User: The target is a halobacterial protein annotated as a ubiquitinol-cytochrome C reductase Fe-S subunit TAT signal domain-containing protein.

Target sequence: MFTRRDVLAGATVAVAASTAGCSAIPFIGDEPLEFEATQTTVPASTRDETGYEEQGVTENVIERTFEVGGQSQDVIVTNWQAEYDKAIEVSDIADAPVEQSARAAIFTVLSTPQVSVLGQSFNPIEDMDSSELAGRVEGNFESLENLEQVGEEGALVAGQETTAGEFSADAQLSEAPVDIELALHITEAVEVGEDFVVTVGAYPRRVGEVERENVFSMMEAVEQGE

Starting minibinder, 83 residues: NEMKEMQKRLENLFLELIELIENGGDEEEINKKFEEFFKLAKEFTKKFSGTKRGRYVAKVLKVQIKILFKANKKDGYEDFFKQ

Folding the sequences together gives this model.
Amino acid sequence: MFTRRDVLAGATVAVAASTAGCSAIPFIGDEPLEFEATQTTVPASTRDETGYEEQGVTENVIERTFEVGGQSQDVIVTNWQAEYDKAIEVSDIADAPVEQSARAAIFTVLSTPQVSVLGQSFNPIEDMDSSELAGRVEGNFESLENLEQVGEEGALVAGQETTAGEFSADAQLSEAPVDIELALHITEAVEVGEDFVVTVGAYPRRVGEVERENVFSMMEAVEQGE
Amino acid sequence: NEMKEMQKRLENLFLELIELIENGGDEEEINKKFEEFFKLAKEFTKKFSGTKRGRYVAKVLKVQIKILFKANKKDGYEDFFKQ
Repeated sequence: MFTRRDVLAGATVAVAASTAGCSAIPFIGDEPLEFEATQTTVPASTRDETGYEEQGVTENVIERTFEVGGQSQDVIVTNWQAEYDKAIEVSDIADAPVEQSARAAIFTVLSTPQVSVLGQSFNPIEDMDSSELAGRVEGNFESLENLEQVGEEGALVAGQETTAGEFSADAQLSEAPVDIELALHITEAVEVGEDFVVTVGAYPRRVGEVERENVFSMMEAVEQGE
Repeated sequence: NEMKEMQKRLENLFLELIELIENGGDEEEINKKFEEFFKLAKEFTKKFSGTKRGRYVAKVLKVQIKILFKANKKDGYEDFFKQ
């Protein structure tokens, strides 16, 4: 049997750096633990077939401090968000006599690293509720209100089976003083490579016969780079 | 899934150790679990350091070792045991 001191000195064995006494372990410091998701996007062929345009692939950095064993440890997670939208004629989605387009069909892919840190799962996207996820498409509208789940259905994301919740919401267009009803599809997280992936798709309900199929095609085509 | 299973065992051992240390648990039991944790951490690192997830877990394991050293301190001295 060995004392706590002897065990910790023994911890300078093959896993930890060796030390000759009272010195600190050089590789263990106060630096944050850093994890980064892989960018997860929709390939150009699917974007061309559905009419979606890529608006950006951007990082989202989350910092969290954990308190464990009387110690504070910072964790930094870099998530990725790929945003796509599609122009829809306002005359097709509202009774408005204007010849104008709105970027009113939206698809967003969120990826977060699948890590467990210090005995806790650290999957920030998995902890987001439907309202927070719907907020990811809100930027294309002046307002988005009255989110309500109206159903659910099976879906494929990156070829993997999941469930997509269907939601209804009221939105005001940014491009015209017009209110529309949106359909939203928010998938449960799936494991893709080393990440959790969630998708959010939204479109005006009036054009749902076509745009629902386009959103589900975007979902299925989601992929990670090398 | 051997990697995920080993990771879960390591996380459980870590949490058990922290609880024992914080609650003033038996020193012999703490030392025994500490030895088990280090052996499993060494095995994990050897087996899985070739993958991105394995390298991320190894980073966490190194931090967990530091935390266990610091948490086990009685009078504020914690870097390494004196010779």

Where do they meet?

Reply: Binder helices 1 and 3 lie against target strands carrying Leu33 to Glu36, Val68, Gln71, Gln73 and Glu191, and loops carrying Ile28, Gly69, Ser116, Leu118, Gly119 and Glu194. Every structure, gain, loss and tie here is a computational estimate, not a measurement.

User: Binder Ile67, in helix 3, rests against target Val68, Gln71 and Leu118. Would swapping the starting design for the I67T mutant improve predicted binding?

Reply: No, a predicted setback, so the start remains the parent sequence. The mutant cannot be placed reliably on the target. Threonine is smaller and polar, and probably suits this largely hydrophobic patch poorly.

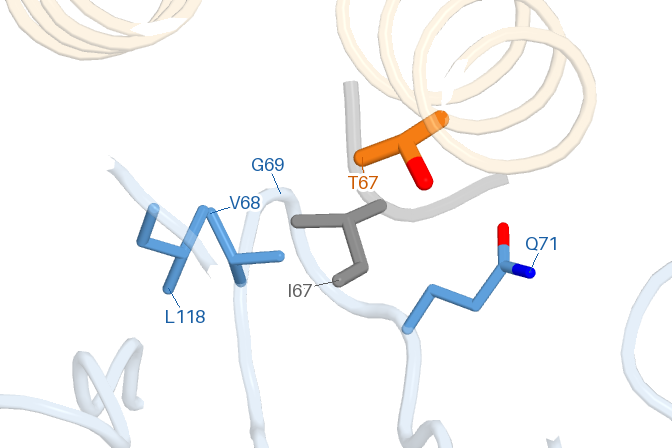
I67T beside target Val68, Gln71 and Leu118, with the old side chain gray, the new one orange and target residues blue. The close-ups each come from a single predicted structure, whose polar contacts are dashed; some don't hold up in repeat predictions, and the text doesn't count them.

User: Binder Lys52, in helix 3, hydrogen-bonds to the backbone of target Glu36. Is K52R predicted to be a stronger binder?

Reply: No, it is predicted to bind about as well, and is not kept. The binder shifts, and arginine adds a hydrogen bond to target Thr38 and salt bridges to Glu194 and Asp195. The cost of stripping water from these charges may offset the new bonds.

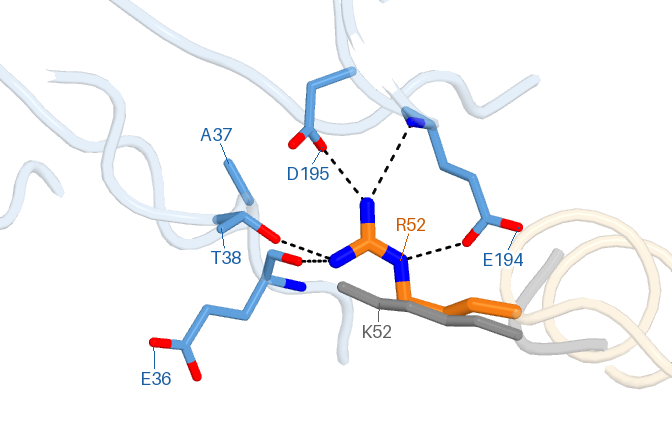
K52R near target Glu36, Thr38, Glu194 and Asp195.

User: Binder Lys42, in helix 2, and Phe69, in helix 3, have no stable target contacts. Is modelled binding enhanced by K42L+F69L?

Reply: No, it is diminished in the model, and the binder's position becomes uncertain. Interface contacts don't explain this, though either substitution might disturb the binder's own fold.

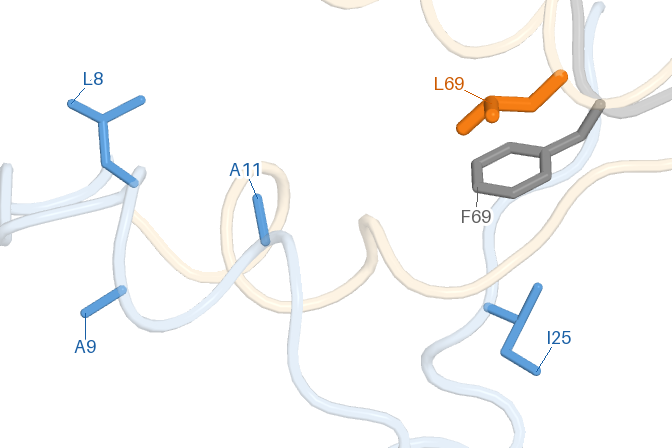
F69L with target Leu8, Ala9, Ala11 and Ile25.

User: In helix 3, binder Val63 touches target Leu33 and Gln73, and Lys70 touches Gln71. How does V63L+K70L change predicted affinity?

Reply: It probably lowers it, and no dependable binding arrangement emerges. Leucine could crowd position 63 or suit the polar Gln71 less than lysine does, but the effects cannot be separated.

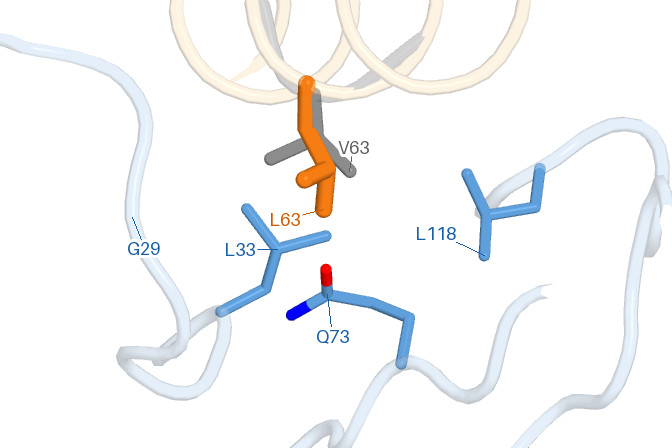
V63L laid onto the earlier design's pose, near target Leu33, Gln73 and Leu118.

User: Binder Phe14, in helix 1, lies against target Val68 and Leu118, while Arg53, in helix 3, forms a salt bridge with Glu194. Assess whether F14A+R53I is likely to gain or lose affinity.

Reply: It is predicted to lose affinity, again without a trustworthy placement. The mutant gives up both an aromatic ring and a complementary charge, and either loss could be responsible.

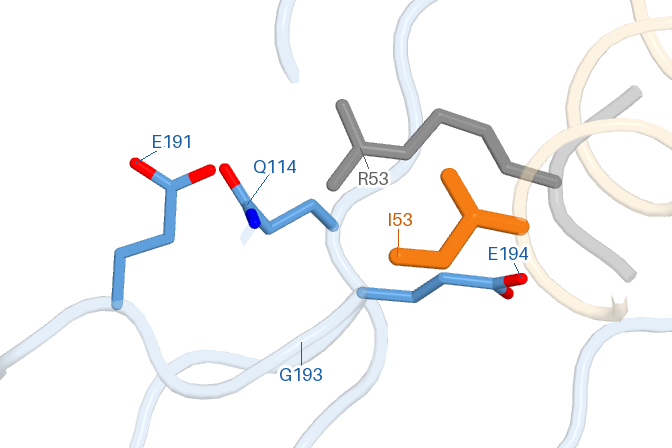
R53I near target Gln114, Glu191 and Glu194.

User: Binder Glu28 and Asn31, in helix 2, make no lasting target contact. What's the predicted verdict on E28R+N31G?

Reply: Neutral, with modelled binding unchanged, so the parent sequence stays. Neither new residue engages the target, which may explain the tolerance. The binder moves, and its Lys66 loses a hydrogen bond to the target Gly29 backbone.

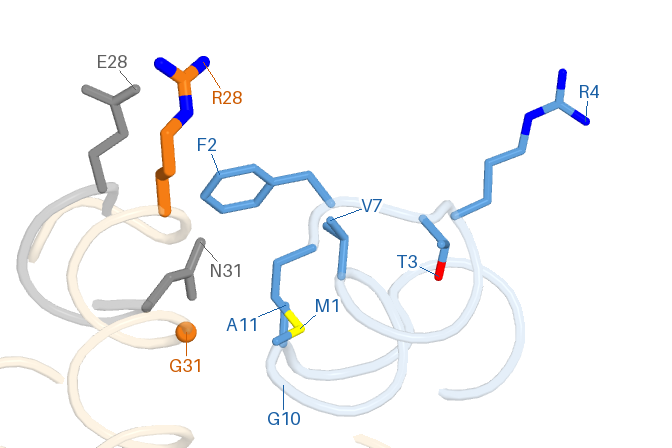
E28R+N31G with target residues including Met1, Arg4 and Val7.

User: Binder Gln7, in helix 1, only grazes target Ser116. Would replacing the parent sequence with Q7H improve predicted binding?

Reply: No, it's a lateral change in the model and is set aside. Histidine also just brushes Ser116, suggesting a peripheral position. Binder Arg53 trades its close fit against target Glu194 for a hydrogen bond to Gln114.

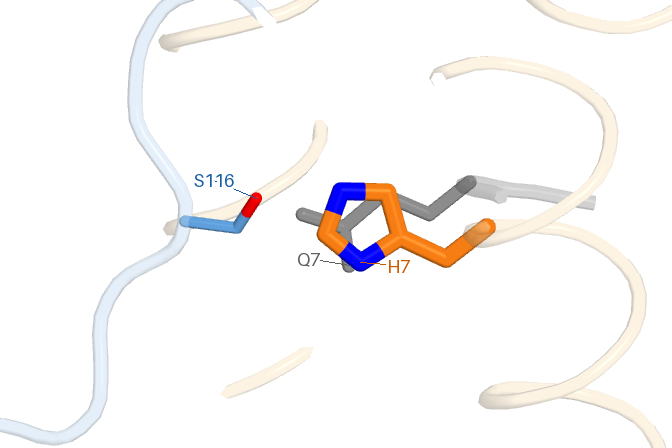
Q7H beside target Ser116.

User: Binder Glu27, in helix 2, and Asp79, in helix 4, have no persistent target partners. Is E27Q+D79E expected to bind more strongly?

Reply: No, it is expected to bind about as well, and is not adopted. Both conservative replacements stay out of the interface. Binder Tyr77 meets target Ile25 after a shift, without evident benefit.

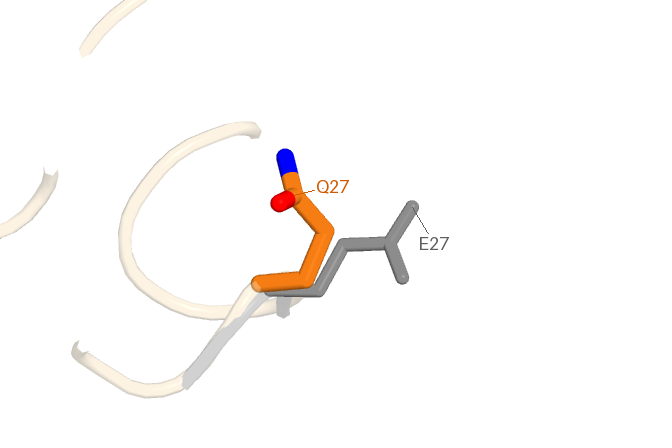
E27Q, with the old binder laid onto the new pose and no target residue near enough to draw.

User: Binder Glu11, in helix 1, hydrogen-bonds to target Ser116 and touches Gly119. Does E11D enhance predicted binding?

Reply: Yes, predicted binding is enhanced, and this mutant becomes the parent sequence. Aspartate keeps the same partners as the binder repositions. The contacts don't explain the gain, although a shorter side chain may sacrifice less flexibility to make that hydrogen bond.

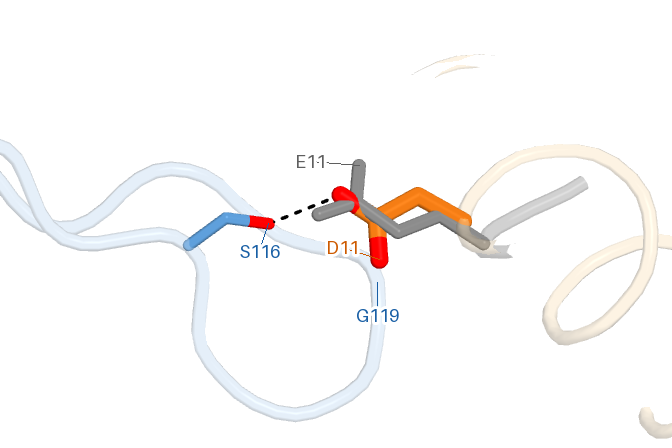
E11D beside target Ser116 and Gly119.

User: Binder Lys52 now lacks a steady partner, and Val60, also in helix 3, leans on target Phe35. How does K52R+V60S change computed affinity?

Reply: It probably raises it, and both substitutions carry forward. Arg52 hydrogen-bonds to target Thr38 and the Glu36 backbone, Ser60 lightly touches Leu33, Phe35 and the Ser116 loop, and binder Tyr56 settles against Glu34 and Glu36. The smaller serine may let the helix reseat. K52R alone was neutral, but in a different parent sequence, so the credit remains uncertain.

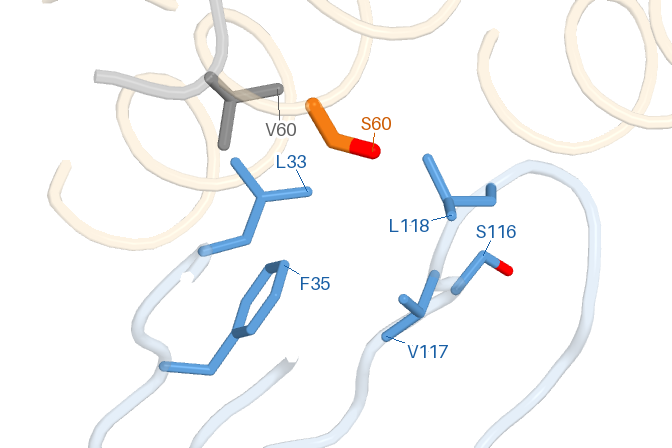
V60S among target Leu33, Phe35, Ser116, Val117 and Leu118.

User: Binder Gln7 still skims target Ser116, and Ile67 now contacts Ile28 and Gln71. Is Q7H+I67T likely to gain or lose affinity?

Reply: It is predicted to lose a great deal. His7 remains marginal, while Thr67 touches target Gln71 and Leu118 but not Ile28. Binder Tyr56 also leaves Glu34 and Glu36, and new hydrogen bonds elsewhere don't compensate. The earlier single mutants point to the loss of isoleucine as the likelier cause.

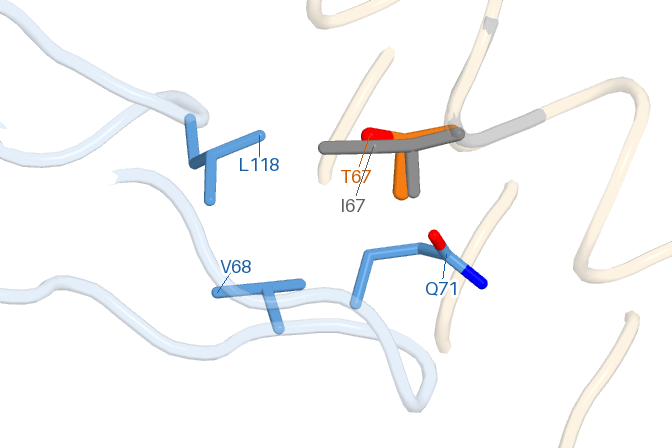
I67T near target Val68, Gln71 and Leu118, with the old binder laid onto the new pose.

User: Binder Thr51, in the loop before helix 3, has no regular target contact, while Tyr56 covers target Glu34, Phe35 and Glu36. What's the model's verdict on T51S+Y56D?

Reply: Favourable: predicted binding improves, making this the parent sequence. Ser51 grazes target Glu194, Asp56 retains only Phe35, and binder Arg52 gains a hold on Glu194. Adding an acid beside glutamates is an unexpected way to improve. Removing the bulky ring may permit a better fit, but neither substitution is isolated.

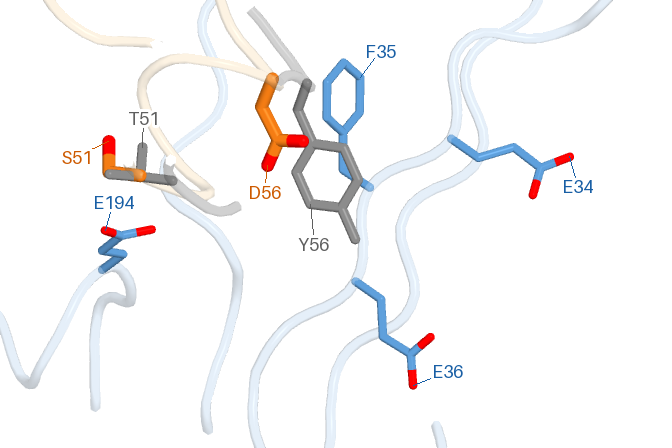
T51S+Y56D near target Glu34, Phe35, Glu36 and Glu194.

User: In helix 1, binder Ile18 sits against target Val68 and Gly69, and Glu22 brushes Gly69 and Gly70. Would switching to I18G+E22D improve predicted binding?

Reply: No, a large predicted setback. Neither new residue holds the target, and binder Ile67 loses Gln71 and Leu118. Glycine removes a hydrophobic side chain and tends to destabilize helices, so it is the likelier culprit.

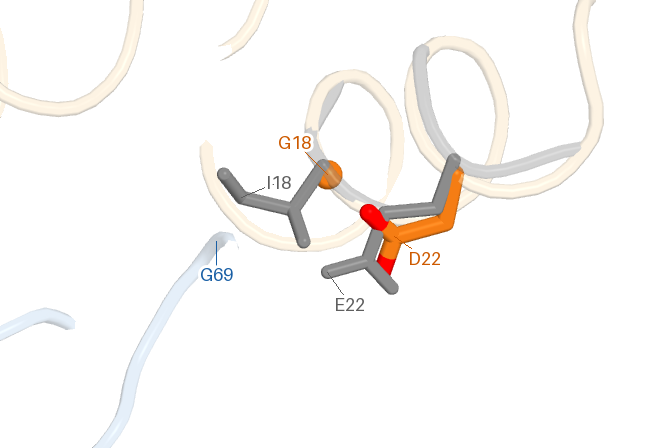
I18G+E22D near target Gly69, with the old binder laid onto the new pose.

User: Binder Phe14 still nestles against target Val68 and Leu118. Is F14L a stronger binder in the model?

Reply: No, it's predicted to be weaker. Leucine makes only glancing contact with target Leu118 and Gly119, and binder Ile18 moves from Gly69 to Leu118. Hydrophobicity alone seems insufficient here, and the ring's size and shape probably matter.

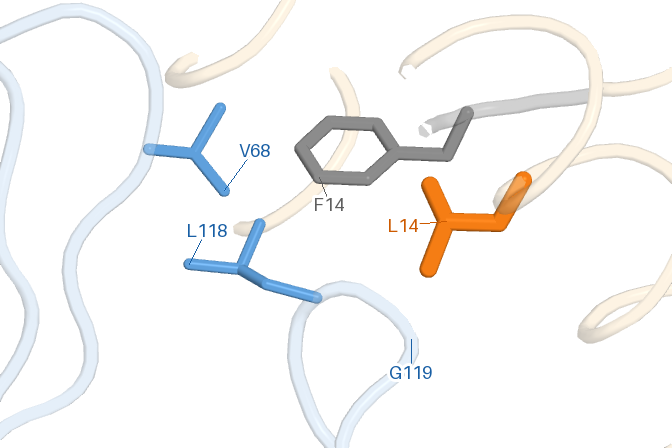
F14L beside target Val68, Leu118 and Gly119.

User: Binder Lys4, in helix 1, forms a salt bridge with target Glu191. Is computed binding enhanced by K4R?

Reply: No, it is predicted to be essentially unaltered, so lysine stays. Arginine makes the same bridge, suggesting that either positive side chain serves.

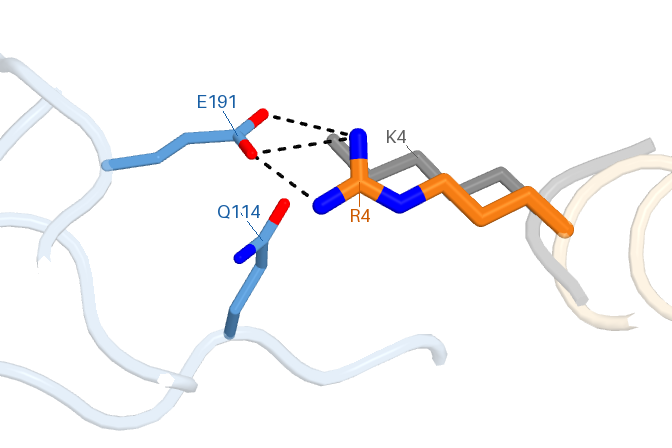
K4R near target Gln114 and Glu191.

User: Binder Glu22 lightly touches target Gly69 and Gly70. Arg52 hydrogen-bonds to Thr38 and the Glu36 and Glu194 backbones, and forms salt bridges with Glu194 and Asp195. How does E22D+R52H change predicted affinity?

Reply: It probably raises it, and both enter the parent sequence. Neither new residue has a stable target contact, but binder Met3 now meets target Glu194, and Lys4 hydrogen-bonds to Gln114. That rearrangement may contribute, though other contacts are lost and the cause is unclear. Arginine's network evidently is dispensable in this setting.

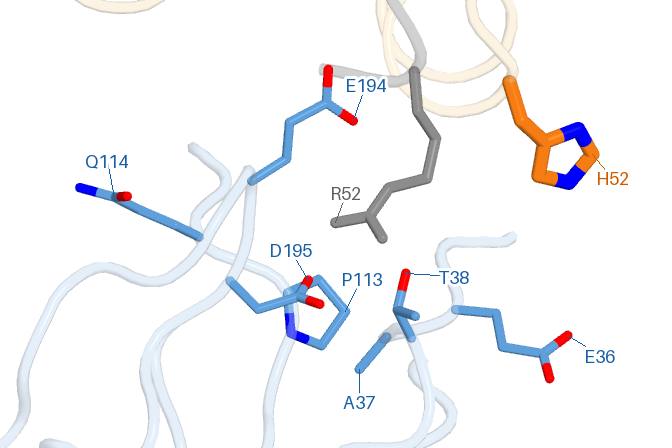
R52H near target Glu36, Thr38, Glu194 and Asp195.

User: Binder Ala71, in helix 3, touches target Gly69, while Asp79 remains without a partner. Assess whether A71M+D79E is likely to gain or lose affinity.

Reply: Likely neither; predicted affinity holds, and the parent sequence is retained. Met71 still touches only target Gly69, and Glu79 makes no steady contact. Binder Leu15 gains target Gln120 as Lys70 loses Gln71. Methionine's extra length seems to find no pocket to fill.

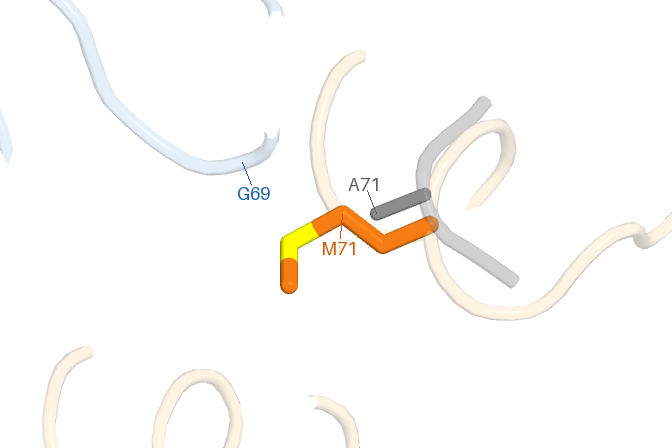
A71M beside target Gly69.

User: Binder His52 has no firm target contact, and Ile67 fits against target Ile28, Val68 and Gln71. What's the predicted verdict on H52R+I67T?

Reply: Unfavourable, with much weaker predicted binding. Arg52 recovers bonds to target Glu36, Thr38, Glu194 and Asp195, but Thr67 trades Ile28 and Val68 for Leu118, and binder Met3 and Lys4 lose their recent gains. Every mutant containing Thr67 fares worse, which implicates it, although restoring arginine may also cost something.

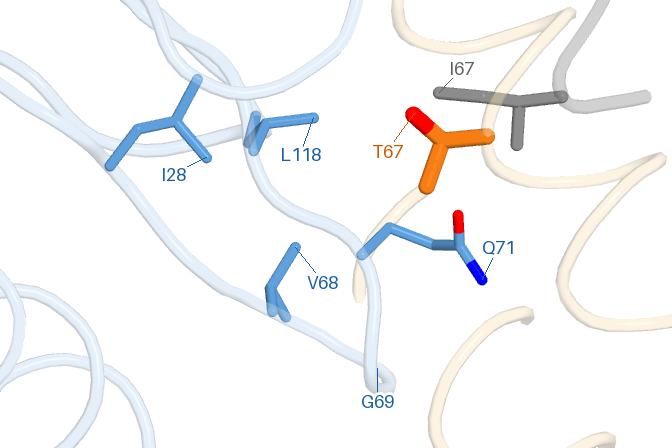
I67T among target Ile28, Val68, Gln71 and Leu118.

User: Which design is best overall?

Reply: The one carrying E11D+E22D+T51S+K52H+Y56D+V60S. It is predicted to bind far better than the start, with a confidently modelled interface.

Final sequence: NEMKEMQKRLDNLFLELIELIDNGGDEEEINKKFEEFFKLAKEFTKKFSGSHRGRDVAKSLKVQIKILFKANKKDGYEDFFKQ

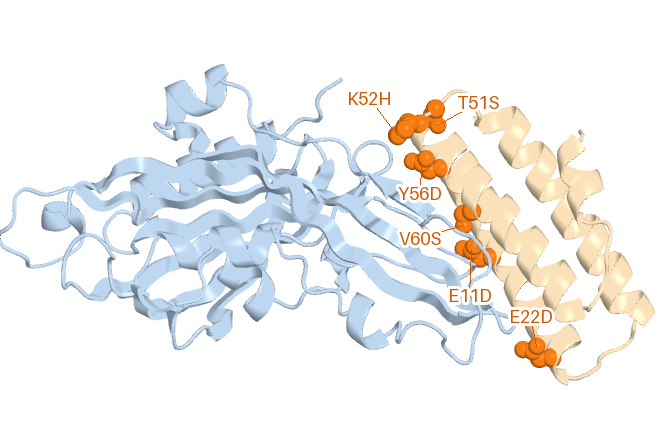
The final complex, with the target pale blue, the binder pale orange and side chains that differ from the start as orange spheres.

User: What does this target want from a binder?

Reply: The predictions favor substantial hydrophobic side chains around target Val68, Leu118 and Ile28. Binder Phe14 and Ile67 have the most direct support, with Ile18 implicated by a double mutant. Binder Val63 and Lys70 extend this surface toward target Leu33, Gln73 and Gln71.

They favor aspartate at binder position 11, facing target Ser116 and Gly119. Lysine or arginine at binder position 4 pairs with target Glu191, and binder Arg53 ends up bridging to Asp195 and hydrogen-bonding to the Glu36 and Glu194 backbones, though it is never changed alone. The compact binder residues Asp56 and Ser60 suit the strand carrying target Leu33 and Phe35, but each arrives with another substitution.

The predictions argue against threonine at binder position 67, a smaller residue at 14 and probably glycine at 18. Nor do they reward polar bonds for their own sake: arginine at binder position 52 can form an extensive network, yet the design with the best predicted binding does without it.